A surface that mixes hydrocarbon side chains with charged and polar ones poses an awkward problem: a binder gains by covering the former, but pays for stripping water from the latter unless it offers them new partners. The site studied here was of that kind, formed by helices, a strand and a loop of the MCM7 factor from Neognathae, whose sequence may represent a single domain. Nothing here rests on a binding measurement; every structure and effect was predicted.

Target sequence: ITDTHTGEALRLLEASRDSLKGDPEPSNRCPRPSEAIFGLLRELGGRGRQLPLPHALQVLGARGFTPGQVRAALAEYQALDVLQVNHNHITFI

Starting binder, a 121-residue nanobody: QVQLVESGGGLVQAGGSLRLSCAASGYGIILYAIGWFRQAPGKEREGVAAMDSLTDTILYADSVKGRFTISRDKGKNTVYLQMDSLKPEDTATYYCAATRDFDGFHNYDHWGQGTQVTVSS

A model of the two together, with the target as the first chain:
């Protein structure tokens, strides 16, 4: 079910943008930055196991995520053994 | 988890140069920002320079800007502090530190043992 996580994260990202008029609900309806970042990373990686780190950083920066947000997301998901980050790649586990 | 080892300290004449190394090891070290801090006897520890290993964003304290340069060796997870135009007031124990919450010189929670830099007049 690899594509399901990517699709859900993308839909959450789109929903978050569509609700720019304010947030009347608690955070459980809006994706946290880490969830949004992971979803985009899975989309960028597609069916592959690796994603070039410079490419991922460029896309995430273009979407407005700060380096701190990206770091927190990568650290969170690496600690969960969902991905590993090295100098050149993000590797999905 | 994260281990940091400083080296390269020593005695140098005013106006001289010195290069400190911070060898960083541990799982996921690319996700840390690495900072250099210093503490002279009787003074509070202060930030000197920092680099976000993930994005190569760099920050310098005003007191060292233009004289010190932080850089890294991508292949070895080593962060360097090149210190040029050294002054006696740069005398201190220099520490390498790491954080996953990069906010200037705040929130560093992994620390090396320190290396002494002494600048004689």
């Amino acid at each position: 079910i690899t594509d399901t996580h990517t699709g859900e994260a993308l839909r959450l990202l789109e929903a978050s943008r569509d609700s720019l008029k304010g947030d009347p609900e608690p955070s459980n309806r809006c994706p946290r930055p880490s969830e949004a970042i992971f979803g985009l990373l899975r989309e960028l990686g597609g069916r592959g196991r690796q994603l070039p780190l410079p490419h991922a950083l460029q896309v995430l920066g273009a979407r407005g995520f700060t380096p701190g947000q990206v770091r927190a997301a990568l650290a969170e998901y690496q600690a969960l053994d969902v991905l590993q980050v090295n100098h050149n790649h993000i590797t999905f586990i | 988890q994260v281990q940091l080892v400083e080296s390269g300290g020593g005695l140098v004449q005013a106006g001289g140069s010195l290069r400190l190394s911070c060898a960083a090891s541990g799982y996921g070290i690319i996700l840390y920002a690495i900072g250099w801090f210093r503490q002279a006897p009787g003074k509070e520890r202060e930030g000197v320079a920092a680099m976000d290993s993930l994005t190569d964003t760099i920050l310098y304290a005003d007191s060292v800007k233009g004289r010190f340069t932080i850089s890294r060796d991508k292949g070895k997870n080593t962060v360097y502090l090149q210190m040029d135009s050294l002054k006696p007031e740069d005398t201190a124990t220099y520490y390498c530190a790491a954080t996953r919450d990069f906010d200037g010189f705040h929130n560093y929670d992994h620390w090396g043992q320190g290396t002494q830099v002494t600048v004689s007049s």

Residues were numbered sequentially along each chain, without an antibody numbering scheme. Every replacement was made in the binder, mostly a matter of reworking its three binding loops, CDR1, CDR2 and CDR3. The starting design could not be placed on the target with confidence.

The first step changed leucine 54 to methionine in CDR2. Under this replacement, predicted binding to the target was about the same. Methionine is similar to leucine in size and hydrophobicity, but unbranched and more flexible. Neither version settled into a reliable pose, so there were no contacts to compare, and the starting design remained the best design so far.

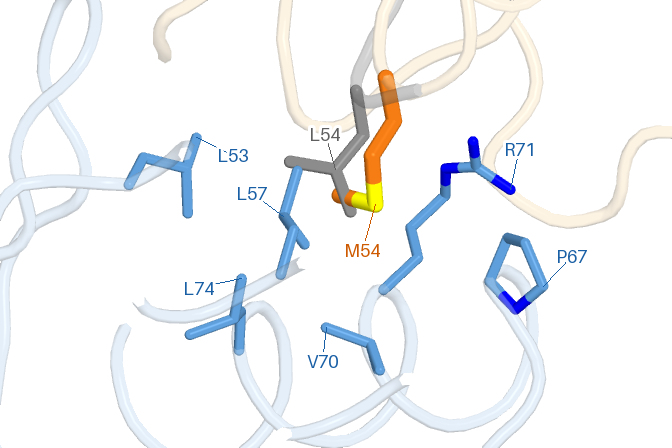
Leucine 54 to methionine near target Leu53, Leu57, Pro67, Val70 and Arg71, with the old side chain in gray, the new one in orange and target residues in blue. These views use one predicted model apiece and draw its polar contacts as dashes; the text counts only contacts that most of the models share.

The second step changed leucine 31 to phenylalanine and alanine 33 to aspartate in CDR1, and leucine 54 to glycine in CDR2. In this variant, the modelled interaction with the target was weakened. The combination added a ring and a negative charge to one loop and removed a hydrophobic side chain from the other. With the pose still uncertain, no contact could explain the decline, and the replacements were dropped.

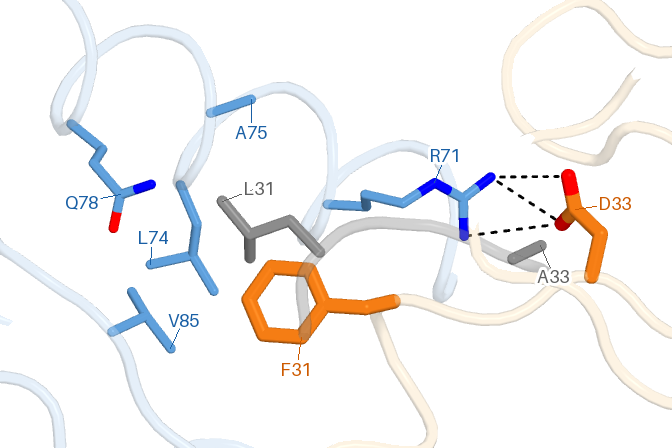
Leucine 31 to phenylalanine and alanine 33 to aspartate, with target Arg71, Leu74, Ala75, Gln78 and Val85.

The third step changed leucine 31 to tyrosine in CDR1 and phenylalanine 102 to isoleucine in CDR3. For this variant, the interface was predicted to bind worse. Again there was no trustworthy pose to interpret. Both variants with an aromatic ring at position 31 had fared poorly, though each carried other changes. The starting design stayed in place.

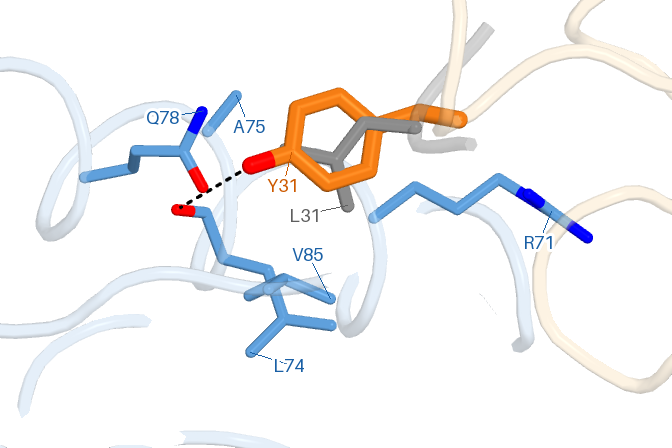
Leucine 31 to tyrosine, with target Arg71, Leu74, Ala75, Gln78 and Val85.

The fourth step changed isoleucine 30 to serine in CDR1, leucine 54 to methionine in CDR2 and phenylalanine 102 to tryptophan in CDR3. Under these replacements, computed binding was better. A defined pose now appeared. Binder Ser30 rested against target Asn86, a polar loop residue plausibly better matched by a small hydroxyl side chain than by isoleucine. Binder Met54 lay across target Leu57, Pro67, Val70 and Arg71, a largely hydrocarbon patch to which a flexible chain could adapt. Binder Trp102 only grazed Arg71. Methionine alone had made little difference, so the gain apparently needed at least one of the other changes. All three were carried forward in the new best design so far.

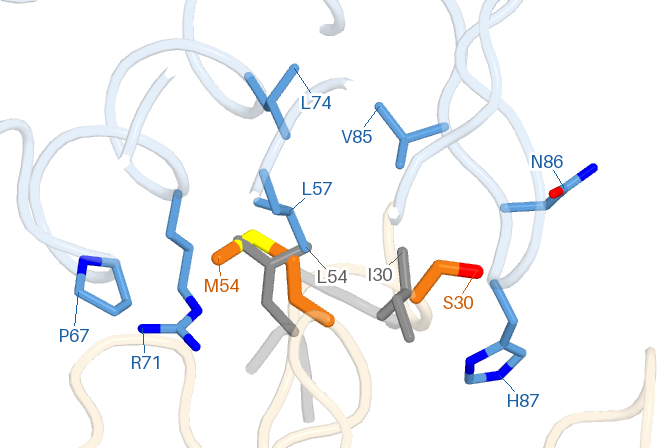
Leucine 54 to methionine and isoleucine 30 to serine, with target Leu57, Pro67, Arg71, Val85, Asn86 and His87.

The fifth step changed tyrosine 32 to phenylalanine and alanine 33 to glycine, both in CDR1. In this variant, the predicted interaction was strengthened. Neither position touched the target consistently before or after, and binder Tyr27 lost its contact with target Gln78, so the contacts did not account for the gain. Removing a hydroxyl and a methyl group may have let the loop settle differently. Both replacements were kept.

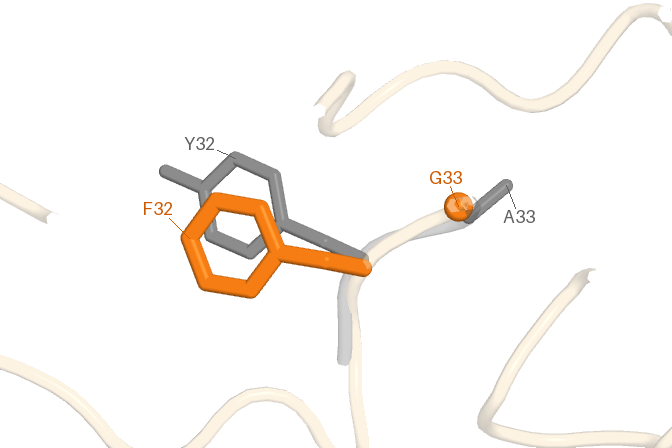
Tyrosine 32 to phenylalanine and alanine 33 to glycine, with no target residue near enough to be drawn.

The sixth step changed aspartate 56 to glycine in CDR2. For this variant, the interface was expected to bind better. Position 56 made no lasting target contact in either form, and a backbone hydrogen bond from binder Leu31 to target Arg71 disappeared. The benefit was presumably indirect: glycine removes a charge and allows backbone angles that could ease the turn carrying binder Met54. This variant became the best design so far.

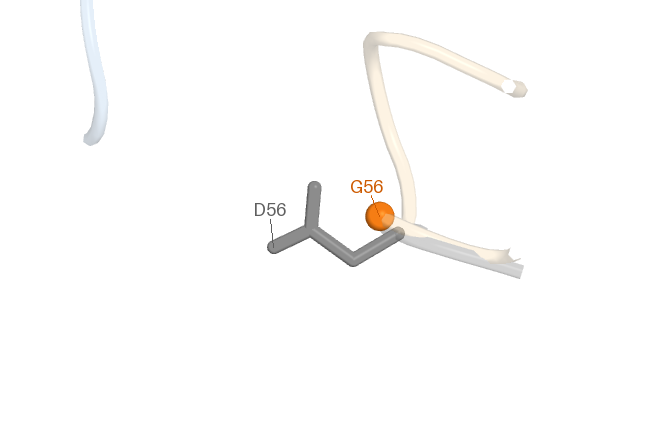
Aspartate 56 to glycine, with no target residue within drawing range.

The seventh step changed serine 30 to proline and leucine 31 to proline in CDR1. Under these replacements, predicted binding was far worse. Binder Ser30 had been lying against target Val85, and binder Leu31 against target Leu74, Ala75 and Val85, a nonpolar patch between helix and strand. The variant had no dependable pose. Consecutive prolines restrict the backbone and remove its amide hydrogens, and they probably could not present the loop to that patch. They were discarded.

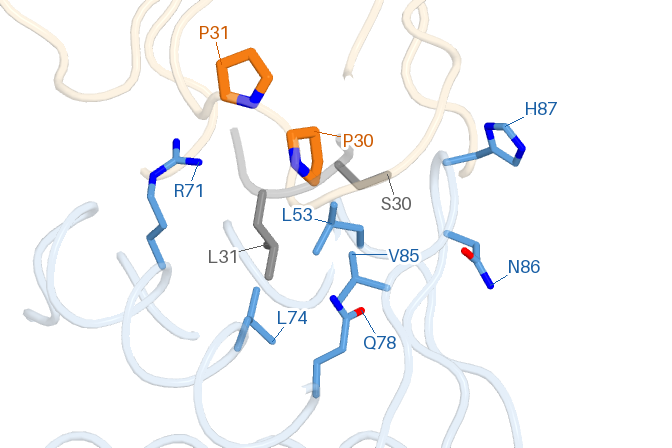
Serine 30 to proline and leucine 31 to proline, with target Arg71, Leu74, Gln78, Val85, Asn86 and His87.

The eighth step changed threonine 55 to leucine in CDR2 and arginine 100 to methionine in CDR3. In this variant, the computed interaction was greatly weakened. Binder Thr55 had only brushed target Leu57 and Pro67, and binder Arg100 had been at the fringe of target Arg71, yet the pose became uncertain. Such light contacts did not explain so large a loss; the polar groups may have helped hold the loops in shape. Neither replacement was retained.

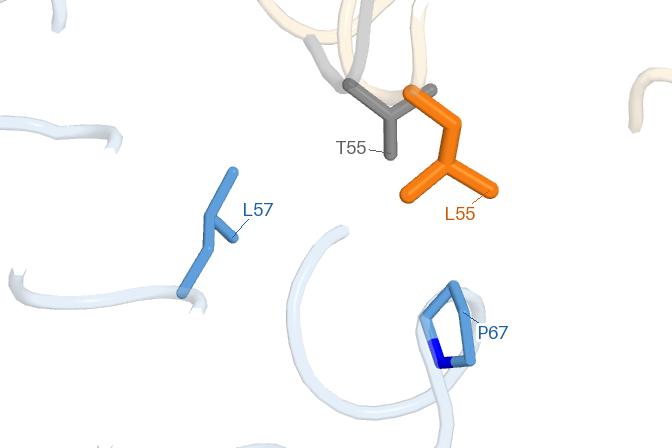
Threonine 55 to leucine, with target Leu57 and Pro67.

The ninth step changed aspartate 52 to alanine and threonine 55 to serine in CDR2. For this variant, the modelled interface bound far worse. Binder Asp52 had formed a salt bridge with target Arg71, which alanine could not supply, and the complex no longer had a clear arrangement. Losing the partner for that positive charge was the likelier cause, although the removal of a methyl group at position 55 was not tested separately. The best design so far was unchanged.

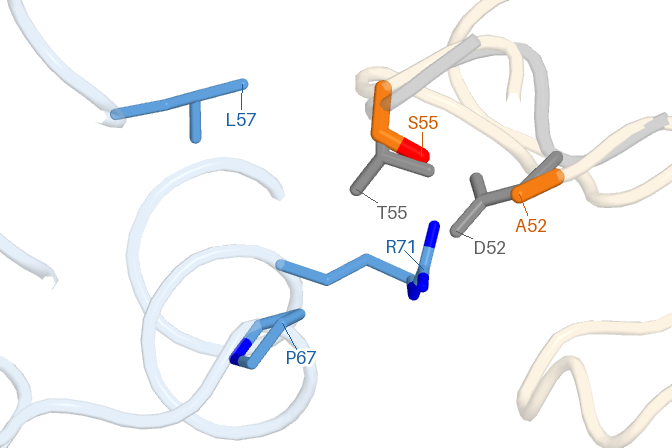
Threonine 55 to serine and aspartate 52 to alanine, laid onto the earlier design's pose, with target Leu57, Pro67 and Arg71.

The tenth step changed serine 30 to histidine and leucine 31 to isoleucine in CDR1. Under these replacements, expected binding was much worse. The pose survived, and contacts even spread. Binder His30 reached target Asn86 as well as Val85, while binder Ile31 kept leucine's partners and added both packing and a backbone hydrogen bond with target Arg71. The contacts therefore did not explain the result. A bulky ring or a side chain branched close to the backbone may have fitted with strain, and the pair was dropped.

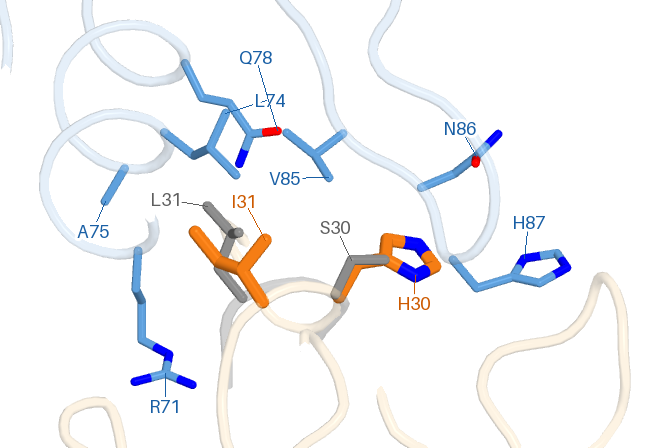
Leucine 31 to isoleucine and serine 30 to histidine, with target Arg71, Leu74, Ala75, Val85 and Asn86.

The eleventh step changed methionine 54 to leucine in CDR2 and tryptophan 102 to phenylalanine in CDR3, restoring two starting residues. In this variant, the predicted interaction was sharply weakened. Binder Leu54 still met target Leu57 and Arg71, but gave up Pro67 and Val70 and touched target Leu53 instead. Binder Phe102 skimmed Arg71 as tryptophan had, and binder Ser30 gained a hydrogen bond to the backbone of target Asn86. The shift suggested that methionine fitted the patch better in this pose, though the smaller ring at 102 could have shared the blame. Met54 and Trp102 stayed.

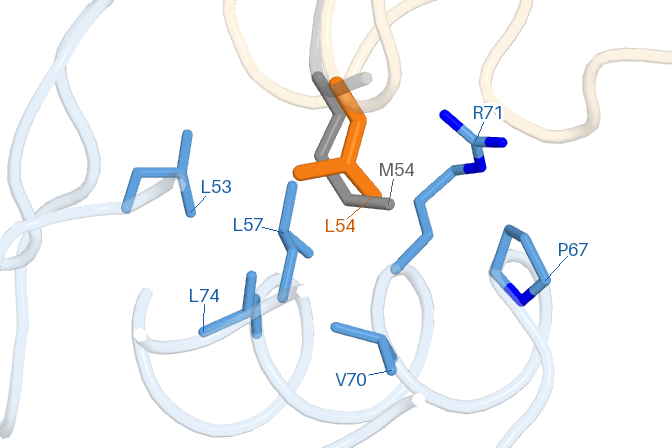
Methionine 54 to leucine, with target Leu53, Leu57, Pro67, Val70 and Arg71.

The twelfth step changed glycine 28 to proline in CDR1. For this variant, the interface was predicted to bind far worse. Binder Gly28 had made no persistent target contact, but with proline there the binder could no longer be placed reliably. Exchanging the most flexible residue for the most constrained may, in this sequence, have disturbed the loop leading to binder Ser30 and Leu31. The variant was set aside.

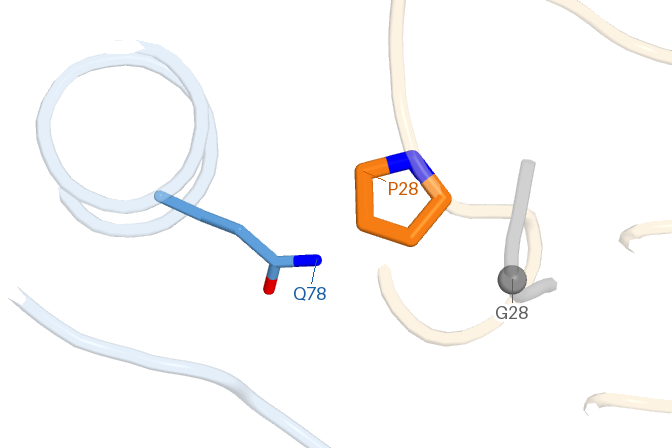
Glycine 28 to proline, with target Gln78.

The thirteenth step changed serine 30 to aspartate and leucine 31 to glutamate in CDR1, and methionine 54 to leucine in CDR2. Under these replacements, computed binding was far worse. No convincing pose remained. Negative charges now occupied positions that had faced target Leu74, Ala75 and Val85, where shedding water would probably have been costly, and the methionine that covered target Pro67 and Val70 was gone too. The effects could not be separated, and none of the changes was kept.

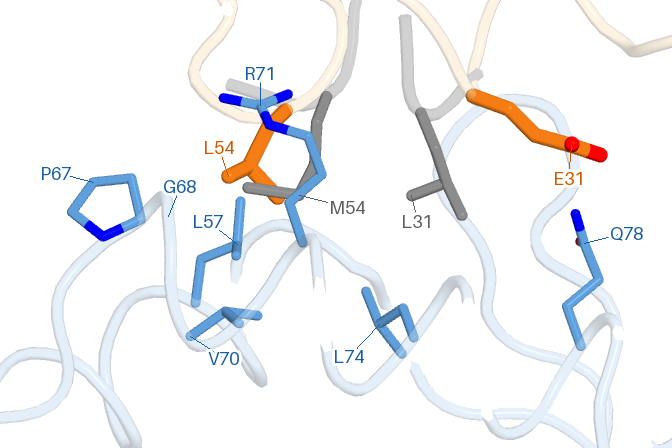
Methionine 54 to leucine and leucine 31 to glutamate, laid onto the earlier design's pose, with target Leu57, Pro67, Val70, Arg71 and Leu74.

The fourteenth step changed glycine 28 to proline in CDR1 and serine 53 to leucine in CDR2. In this variant, the modelled interaction was strengthened. Neither position had a regular target contact before or after. However, binder Ser30 gained a hydrogen bond to the backbone of target Val85, and binder Leu31 recovered its backbone hydrogen bond to target Arg71. Since the same proline had done badly alone, the leucine made the difference in its presence, perhaps by supporting a loop shape that accommodated it. Leucine was never tried without proline, and both entered the best design so far.

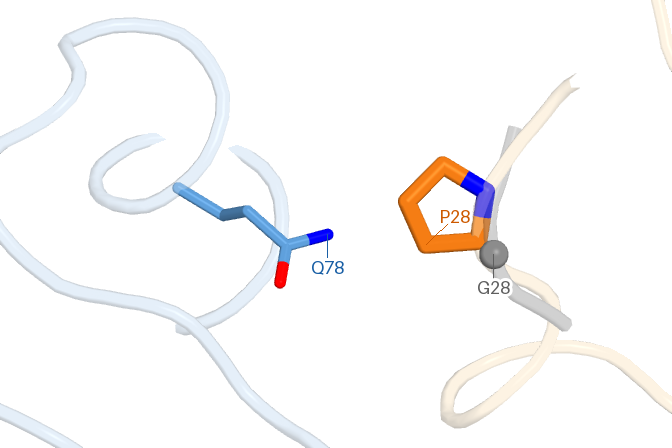
Glycine 28 to proline, shown beside target Gln78.

The fifteenth step changed serine 30 to lysine in CDR1 and arginine 100 to glycine in CDR3. For this variant, the interface was expected to bind much worse. Binder Ser30 had nestled against target Val85 and Asn86 while hydrogen bonding to the Val85 backbone, whereas binder Arg100 had made only glancing contact with target Arg71. The variant lacked a credible pose. A long, charged lysine seemed ill suited to serine's close approach, and glycine may also have loosened CDR3. Both were rejected.

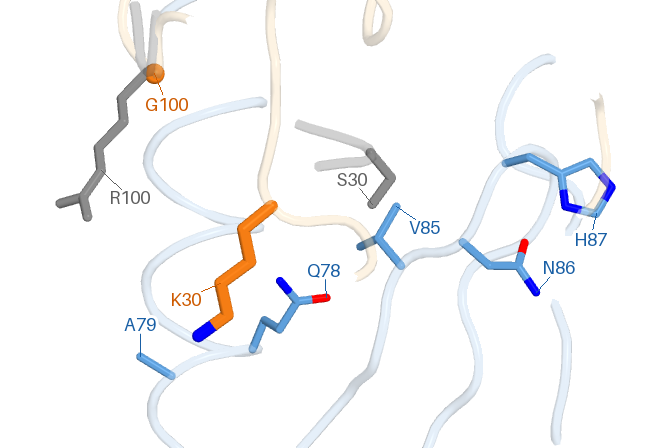
Serine 30 to lysine and arginine 100 to glycine, laid onto the earlier design's pose, with target Gln78, Val85, Asn86 and His87.

The sixteenth step changed arginine 100 to aspartate and tryptophan 102 to phenylalanine in CDR3. Under these replacements, predicted binding was worse. Both positions stayed at the edge of target Arg71, and the aspartate formed no salt bridge with it despite the opposite charge. These nearly unchanged contacts left the decline unexplained, and the replacements were not kept.

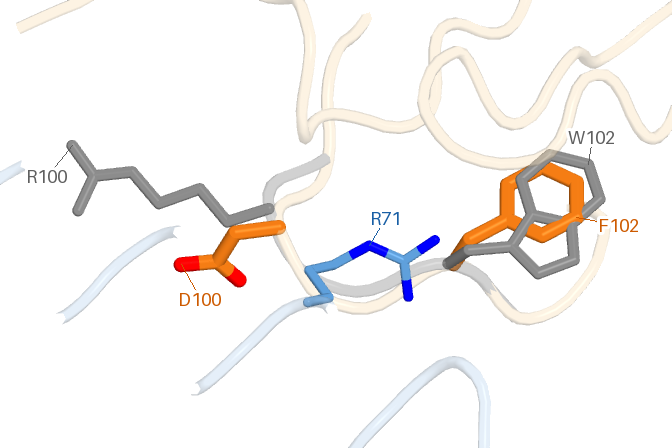
Arginine 100 to aspartate and tryptophan 102 to phenylalanine, with target Arg71.

The overall best design was the one from the fourteenth step, predicted to bind far better than the start and with a confidently modelled interface. It differed from the start by Pro28, Ser30, Phe32, Gly33, Leu53, Met54, Gly56 and Trp102.

Final sequence: QVQLVESGGGLVQAGGSLRLSCAASGYPISLFGIGWFRQAPGKEREGVAAMDLMTGTILYADSVKGRFTISRDKGKNTVYLQMDSLKPEDTATYYCAATRDWDGFHNYDHWGQGTQVTVSS

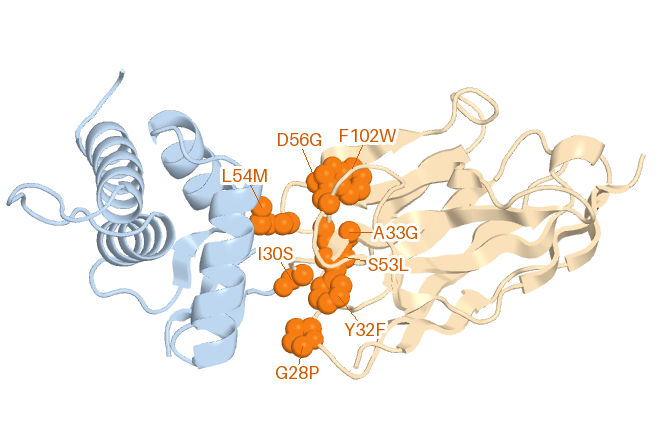
The whole final complex, with the target in pale blue, the binder in pale orange and side chains that differ from the start as orange spheres.

The predictions favored an interface carried by CDR1 and CDR2. At binder position 30 they favored a small polar side chain, serine, able to lie against target Val85 and Asn86 and hydrogen bond to the Val85 backbone. At 31 they favored leucine, covering target Leu74, Ala75 and Val85 while its backbone bonded to Arg71. That arginine was also met by an acidic side chain, binder Asp52, and by flexible, hydrophobic Met54, which extended over target Pro67 and Val70. Binder framework residues Arg72 and Lys74 leaned on target His87, but were never varied.

Away from these contacts, the predictions favored glycine at binder position 56, Phe32 together with Gly33, and Pro28 accompanied by Leu53, along with keeping Thr55, Arg100 and Trp102. They disfavored variants with charges, prolines or bulky rings at 30 and 31, and those that gave up Asp52 or Met54. Most of those changes came in combination, so the individual preferences remained inferences, and a variant with more contacts was not necessarily predicted to bind better.